The site to be bound sets acidic strand residues beside helices that present aromatic and aliphatic side chains, so a binder faces charged and nonpolar surfaces within one footprint. The target is a DUF2442 domain-containing protein from Pseudomonadota, and the binder is an antibody Fv. All structures and effects on binding described here are computational predictions, not measurements.

Target sequence: MTISATEVRFDPDTMWVHLADGRILGVPLAWFPRLNTAGPEDLAQVQITPYGLHWDTLDEDISVPALLAEVPKLAAE

Starting design: VH: QVQLVQSGAEVKKPGSSVKVSCKASGYIFDDYSISWVRQAPGQGLEWIGGIYPEYGKTNYNAKFQGRVTITVDKSTTTAYMELSSLRSEDTAVYFCARPFGGSNYYVMLVWGQGTTVTVSS VL: DIQMTQSPSSLSASVGDRVTITCKASQSIISHLAWYQQKPGKAPKFLIYAASFLGSGVPDRFSGSGSGTDFTLTISSLQPEDFATYFCQQYKITPVTFGQGTKLEIK

The two are predicted to dock like this:
Amino acid sequence: MTISATEVRFDPDTMWVHLADGRILGVPLAWFPRLNTAGPEDLAQVQITPYGLHWDTLDEDISVPALLAEVPKLAAE
Amino acid sequence: QVQLVQSGAEVKKPGSSVKVSCKASGYIFDDYSISWVRQAPGQGLEWIGGIYPEYGKTNYNAKFQGRVTITVDKSTTTAYMELSSLRSEDTAVYFCARPFGGSNYYVMLVWGQGTTVTVSS
Amino acid sequence: DIQMTQSPSSLSASVGDRVTITCKASQSIISHLAWYQQKPGKAPKFLIYAASFLGSGVPDRFSGSGSGTDFTLTISSLQPEDFATYFCQQYKITPVTFGQGTKLEIK
């Protein structure tokens, strides 16, 4: 069973992906030009899907399993 | 371990087509785009295009639009790049590469070993 | 399309030297720049993304800097395995494009 996201929130340079197992993954927005150049209102339109994260207006899809493989983990306390 | 293993070298005549395969293993194939990049002898690198297997969504460099077709077979976790109407300037090493997960073509994190395609009379 | 221009085209250096390679974009790419190392007959190897972030397993003698149009790759103390060709690549817009390469040779 693939671990899924439950919530996504944004700082100016970081996307914080909350996982179903309680971990929080800090993802640099610089990895994803479309996200990095988007305004807050467009970023907030993220949809959490079975495949990961999706933005209709930005035409961006991000795999949560792929993020786990590529980004250093941030422990939830 | 993540691997991209490509088909063997090809020698082709001008005007013909070539189809290069890229067998992926060690990851969830549908979650990552596959890009194709070529390198002419002694030259730099040129992005040809790519495909996101989950949706079958392709993106092509305009230079190759109309001559290139990129496809996947999900059941064999294999990507294909077919280039038609070959010319001598298409002589190059062709690489497949896997970027970050999702439908992007940003940074190429994993590369195949390359396939040499030679186009000569 | 965004053109990427590297300087110098080639460079001779000795083990232990500090070397710097530059890359210039024809328009701003913010920090959406990657660096690759390629040895003869091999596929490129990923080094740096987002101008300055090292890939997993990349030695810390490699560093990147810059934003906008002007970027640098620095090797702080050159090792024998570092003699290769280095490419920069922008990934702000498709088609993603590469610099023409900088060949780093042993003196």

Numbering is sequential along each chain and follows no antibody scheme. Binder residues are marked heavy or light, and unmarked residues belong to the target.

## Trial 1: heavy G101P and light K92L

In the starting design, heavy Gly101 in CDR-H3 only grazes Asp61, Ile62, Ser63 and Ala66, while light Lys92 in CDR-L3 brushes Pro33. Predicted binding improves after both substitutions, and this variant becomes the running best.

Heavy Pro101 packs against Trp31, Ala66 and Glu70, whereas light Leu92 just reaches Pro33 and Thr37. Heavy Tyr32 also engages Glu70 and heavy Tyr52 meets Asp61, although heavy Ser103 and heavy Tyr106 lose some contacts. The proline may fill a hollow and stiffen the loop, but the effects of the two substitutions cannot be separated.

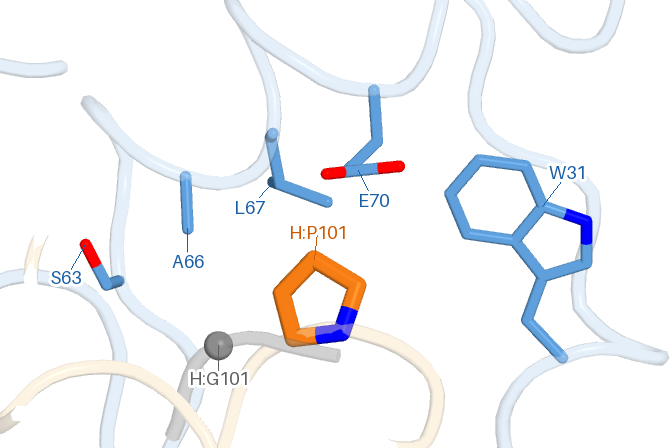
Heavy G101P, with the old residue in gray, the new in orange, and target Trp31, Ser63, Ala66, Leu67 and Glu70 in blue. Throughout, dashed lines are the polar contacts of just the one model drawn; the text follows the consensus of the predictions, so the two can differ.

## Trial 2: heavy Y32S

Heavy Tyr32 in CDR-H1 rests on Ala66 and Glu70 and hydrogen-bonds to the latter. Once Y32S is made, the modelled interaction is severely undermined. The variant cannot be placed reliably, so its contacts are unknown, but serine is probably too short to replace the ring against this helix.

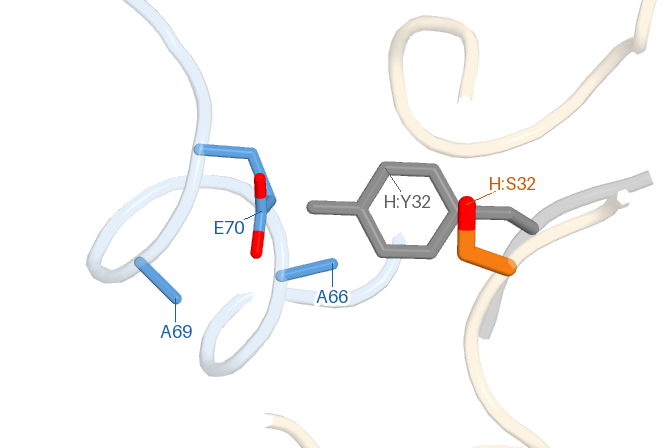
Heavy Y32S with target Ala66, Ala69 and Glu70.

## Trial 3: heavy P101Y

Tyrosine replaces heavy Pro101, which lies against Trp31, Ala66 and Glu70. The binder's predicted grip is thereby greatly loosened. No dependable pose emerges, though the large ring plausibly overfills the space that proline occupies.

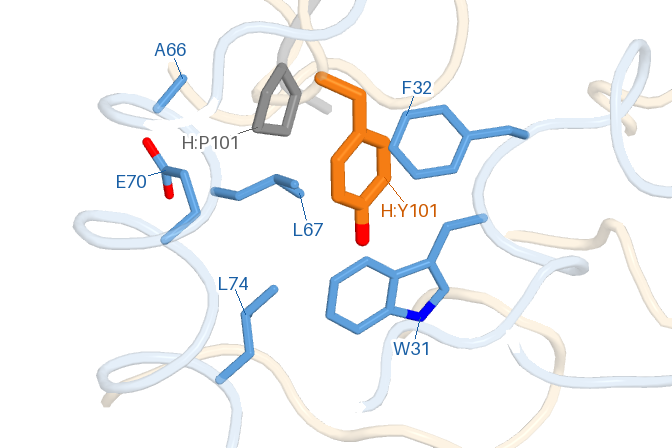
Heavy P101Y amid target Trp31, Phe32, Ala66, Leu67, Glu70 and Leu74.

## Trial 4: light L54K

Light Leu54 in CDR-L2 has no persistent contact with the target. The L54K variant is predicted to bind about as strongly as the running best and is not kept. Lysine finds no stable partner either, which probably explains why its charge matters little.

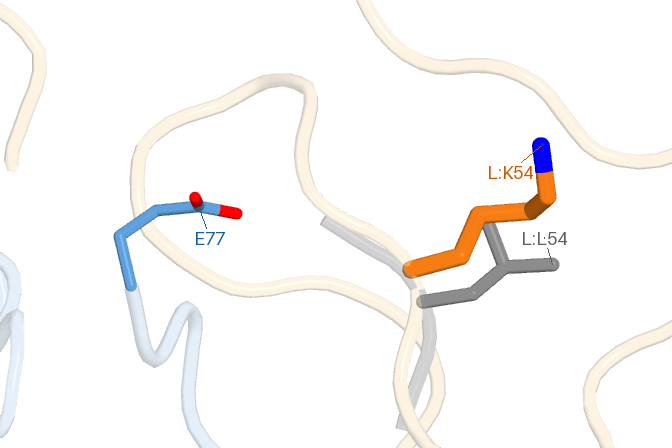
Light L54K with target Glu77.

## Trial 5: light L54R

Arginine now replaces the same noncontacting leucine. Computed binding is essentially unchanged, and the running best stands. The arginine likewise fails to engage the target. Elsewhere, Asp61 trades a salt bridge with heavy Lys57 for a hydrogen bond with heavy Tyr55.

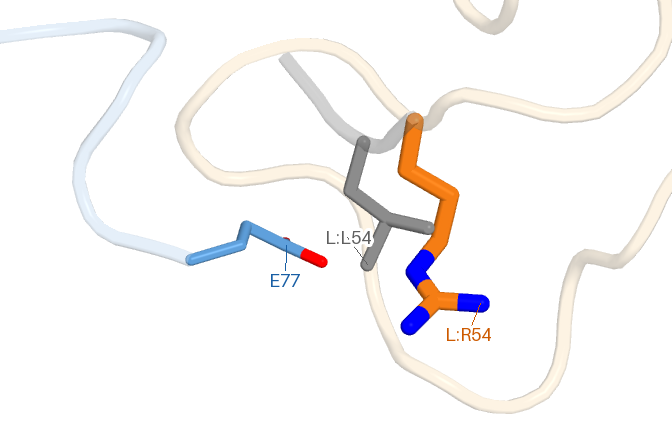
Light L54R with target Glu77.

## Trial 6: heavy Y55K

Heavy Tyr55 in CDR-H2 leans on Asp61. Once Y55K is made, the predicted interaction is strengthened, and the substitution is carried forward. Lysine keeps that packing while adding a salt bridge to Asp61 and a hydrogen bond to His54. A flexible cation appears to complement this acidic surface better than a neutral ring.

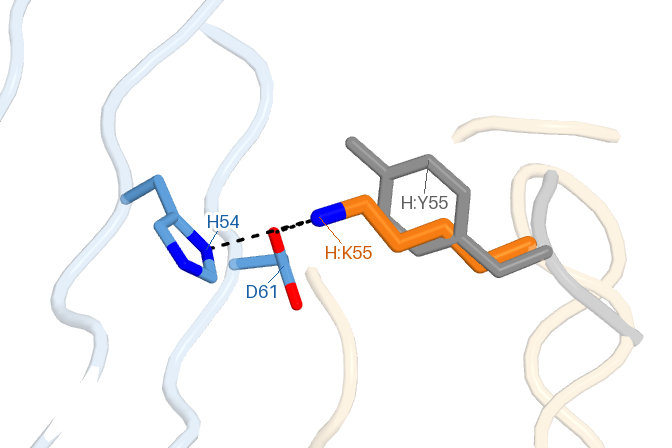
Heavy Y55K beside target His54 and Asp61.

## Trial 7: heavy Y105V

Valine replaces heavy Tyr105, a CDR-H3 residue with no consistent target contact. The modelled grip tightens, giving a new running best.

The valine makes no steady contact either, but neighbouring heavy Asn104 now packs against Arg34 and hydrogen-bonds to it, while heavy Tyr106 loses its bond to that arginine. Heavy Lys57 exchanges its Asp61 salt bridge for a hydrogen bond to the Asp59 backbone. The benefit is probably indirect, perhaps through a resettling of the loop.

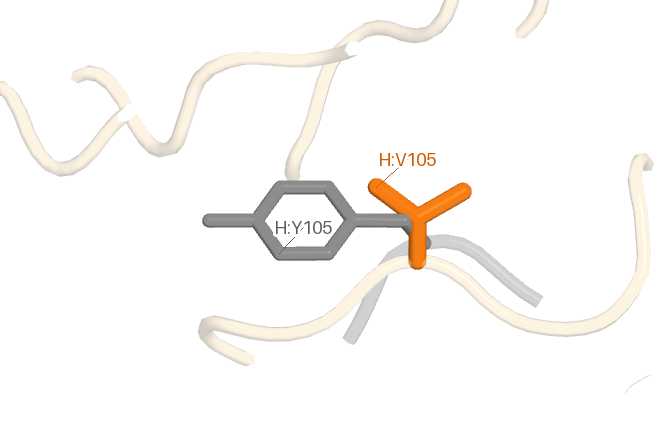
Heavy Y105V, with no target residue near enough to draw.

## Trial 8: heavy N104V

Besides packing against Arg34, heavy Asn104 in CDR-H3 hydrogen-bonds to Arg34, Glu60 and the Asp59 backbone. The N104V variant is expected to bind far less strongly than the running best. Valine retains only the packing, and heavy Tyr52 and heavy Lys55 no longer rest on Asp61. A nonpolar side chain likely leaves this charged patch short of hydrogen-bonding partners.

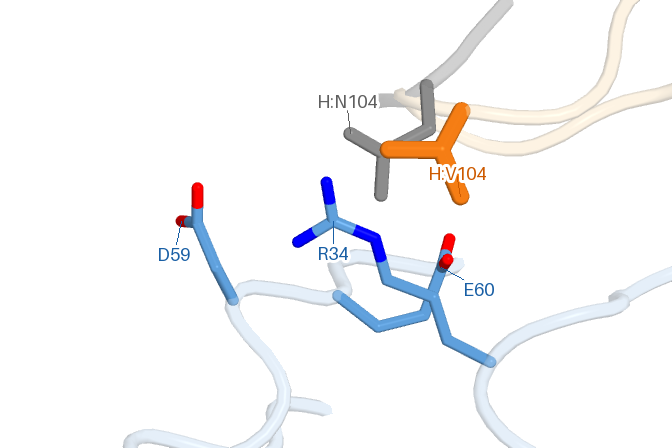
Heavy N104V with target Arg34, Asp59 and Glu60.

## Trial 9: heavy P101I

Isoleucine takes the place of heavy Pro101 against Trp31, Ala66 and Glu70. Predicted binding is sharply reduced. Isoleucine keeps Ala66 and Glu70 and reaches Phe32 and Leu67, but it gives up Trp31, and light Tyr91 loses its hydrogen bond to the Ala30 backbone. Together with the tyrosine variant, this suggests that proline's compact shape or constrained backbone matters more than hydrophobic bulk.

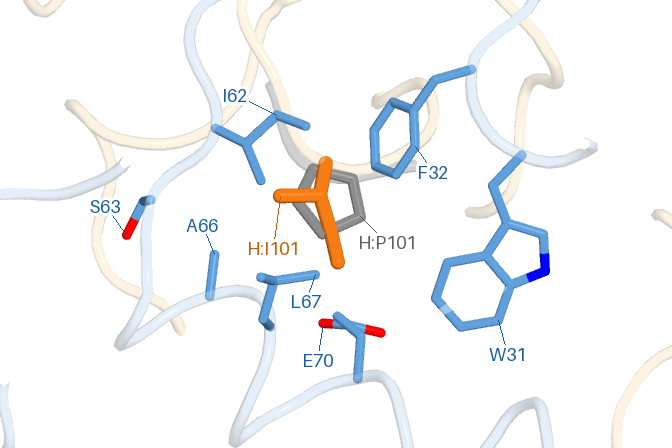
Heavy P101I among target residues including Trp31, Phe32, Ala66, Leu67 and Glu70.

## Trial 10: heavy S103F

Heavy Ser103 in CDR-H3 sits against Asp61, pairs with it backbone to backbone, and makes a further hydrogen bond to its main chain. Once S103F is made, the computed interaction is greatly weakened.

The backbone pairing survives and the phenylalanine backbone bonds to Glu60, but the other Asp61 contacts disappear and the binder shifts. Hydrogen bonds from heavy Lys57 to Asp59 and heavy Asn104 to Arg34 are also lost. The ring probably cannot fit where serine approaches the strand.

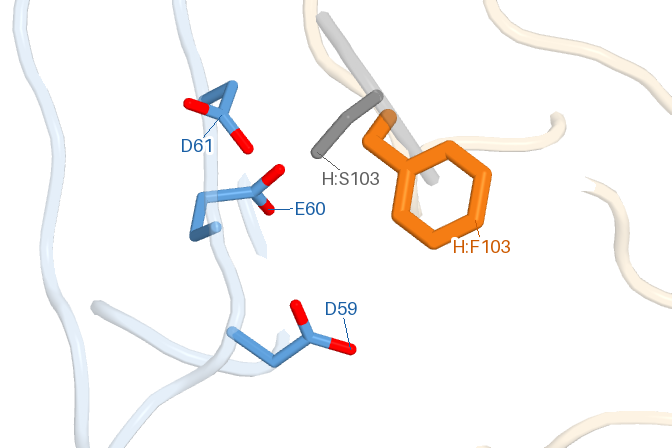
Heavy S103F alongside target Asp59, Glu60 and Asp61.

## Trial 11: heavy Y32H

Histidine replaces heavy Tyr32, which covers Ala66 and Glu70 and hydrogen-bonds to the glutamate. The predicted grip loosens. Histidine preserves the packing but not the bond. Elsewhere, heavy Asp31 meets Ala66 and light Ser56 bonds to the Lys73 backbone, while heavy Asn104 stops packing against Arg34. Given the larger penalty for serine, both the ring and the reach of its hydroxyl seem to contribute.

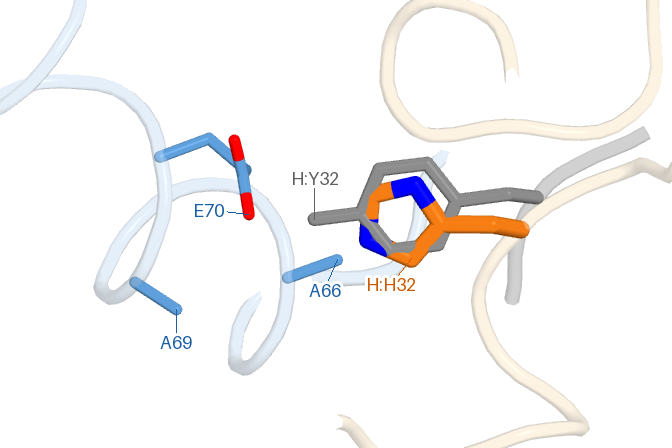
Heavy Y32H with target Ala66, Ala69 and Glu70.

## Trial 12: heavy N104D

Heavy Asn104, the partner of Arg34, Glu60 and the Asp59 backbone, becomes aspartate. In the model, this variant binds less strongly than the running best. Aspartate forms a salt bridge with Arg34 but lacks the amide's hydrogen-bond donor and brings negative charge close to Glu60. These costs apparently outweigh the new ion pair.

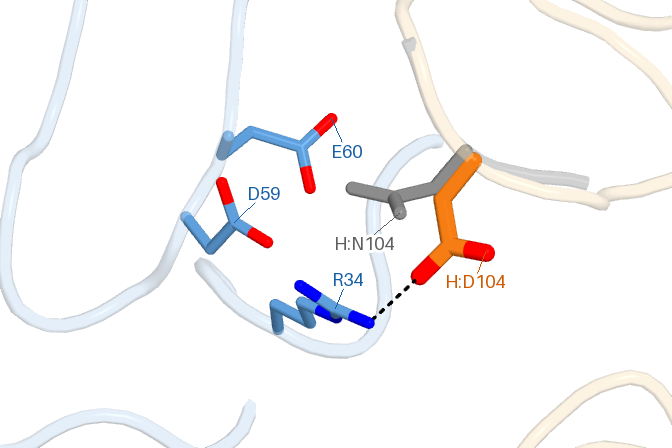
Heavy N104D with target Arg34, Asp59 and Glu60.

## Trial 13: heavy S103Y

Tyrosine replaces heavy Ser103, which is packed against Asp61 and bonded to its backbone. Predicted binding is reduced. Of the Asp61 contacts only the backbone pairing remains, and heavy Lys57 loses its bond to the Asp59 backbone. Tyrosine instead lies against Arg34 and Asp59 and bonds to Arg34 through its own backbone, which may explain why it costs less than phenylalanine.

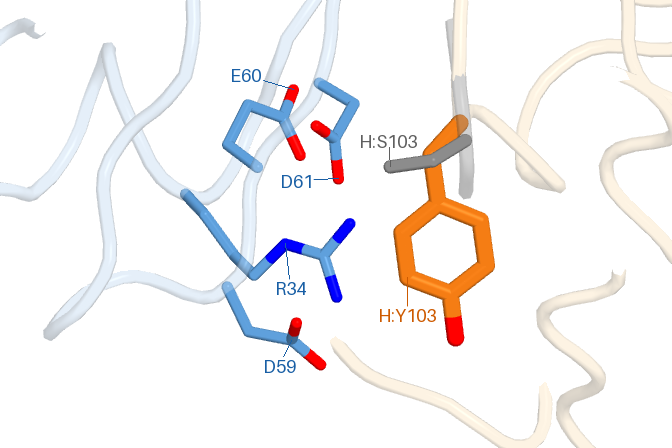
Heavy S103Y with target Arg34, Asp59, Glu60 and Asp61.

## Trial 14: heavy V107I

Heavy Val107 in CDR-H3 makes no lasting contact with the target. Once V107I is made, the modelled interaction is strengthened, and the variant becomes the running best. Isoleucine only skims Trp31, but heavy Val105 now packs against that ring, while heavy Lys57 loses its bond to the Asp59 backbone. The extra methylene may help the loop close around the tryptophan.

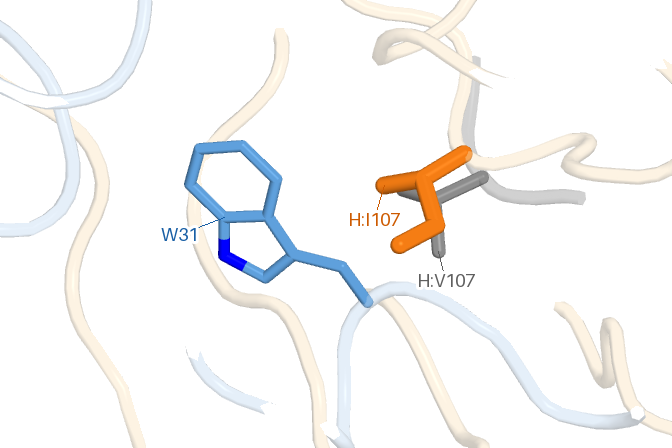
Heavy V107I near target Trp31.

## Trial 15: light S56T

Threonine replaces light Ser56 in CDR-L2, which makes glancing contact with Lys73 and Leu74. The predicted grip stays about as it was, so serine is retained. Threonine hydrogen-bonds to the Lys73 backbone, but such a peripheral bond may do little more than replace one to water.

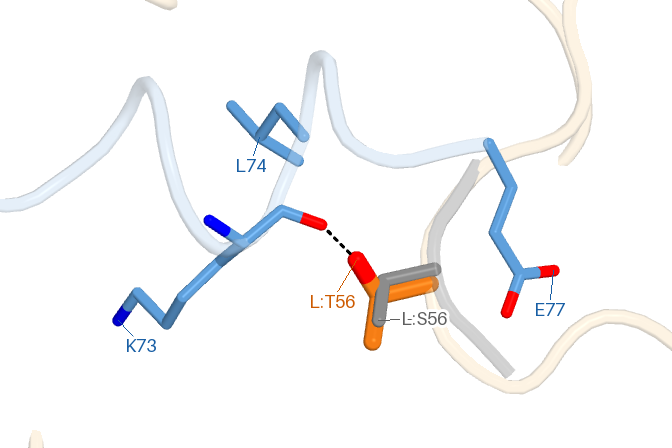
Light S56T with target Lys73, Leu74 and Glu77.

## The resulting design

The best design overall is that of trial 14, carrying heavy G101P, Y55K, Y105V and V107I together with light K92L. It is predicted to bind far more strongly than the starting design, and its interface is modelled with confidence.

Final sequence: VH: QVQLVQSGAEVKKPGSSVKVSCKASGYIFDDYSISWVRQAPGQGLEWIGGIYPEKGKTNYNAKFQGRVTITVDKSTTTAYMELSSLRSEDTAVYFCARPFPGSNVYIMLVWGQGTTVTVSS VL: DIQMTQSPSSLSASVGDRVTITCKASQSIISHLAWYQQKPGKAPKFLIYAASFLGSGVPDRFSGSGSGTDFTLTISSLQPEDFATYFCQQYLITPVTFGQGTKLEIK

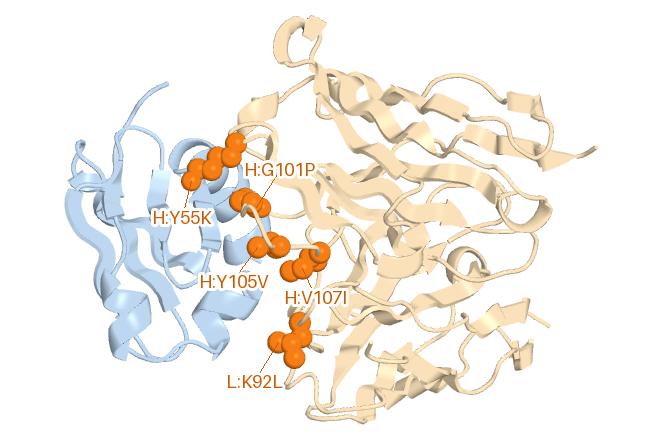
The final complex, with the target in pale blue, the binder in pale orange, and side chains that differ from the start as orange spheres.

On the helical surface, the predictions favor closely fitted packing: proline at heavy 101 against Trp31, Ala66 and Glu70, and tyrosine at heavy 32 to both cover Glu70 and bond to it. They also favor valine at heavy 105 and isoleucine at heavy 107, near Trp31. Heavy Arg98 pairs with Glu70, heavy Phe100 and light Tyr49 contact Trp31, and light His32 and light Tyr91 meet Pro33, although these positions are untested.

Along the acidic strand, the predictions favor lysine at heavy 55 for Asp61, a small serine at heavy 103 against the target backbone, and a neutral amide at heavy 104 between Arg34 and Glu60. The substitutions tried at light 54 and 56 make little difference. The changes to avoid, by these predictions, are added bulk at heavy 101 or 103, a shorter side chain at heavy 32, and a nonpolar or acidic residue at heavy 104.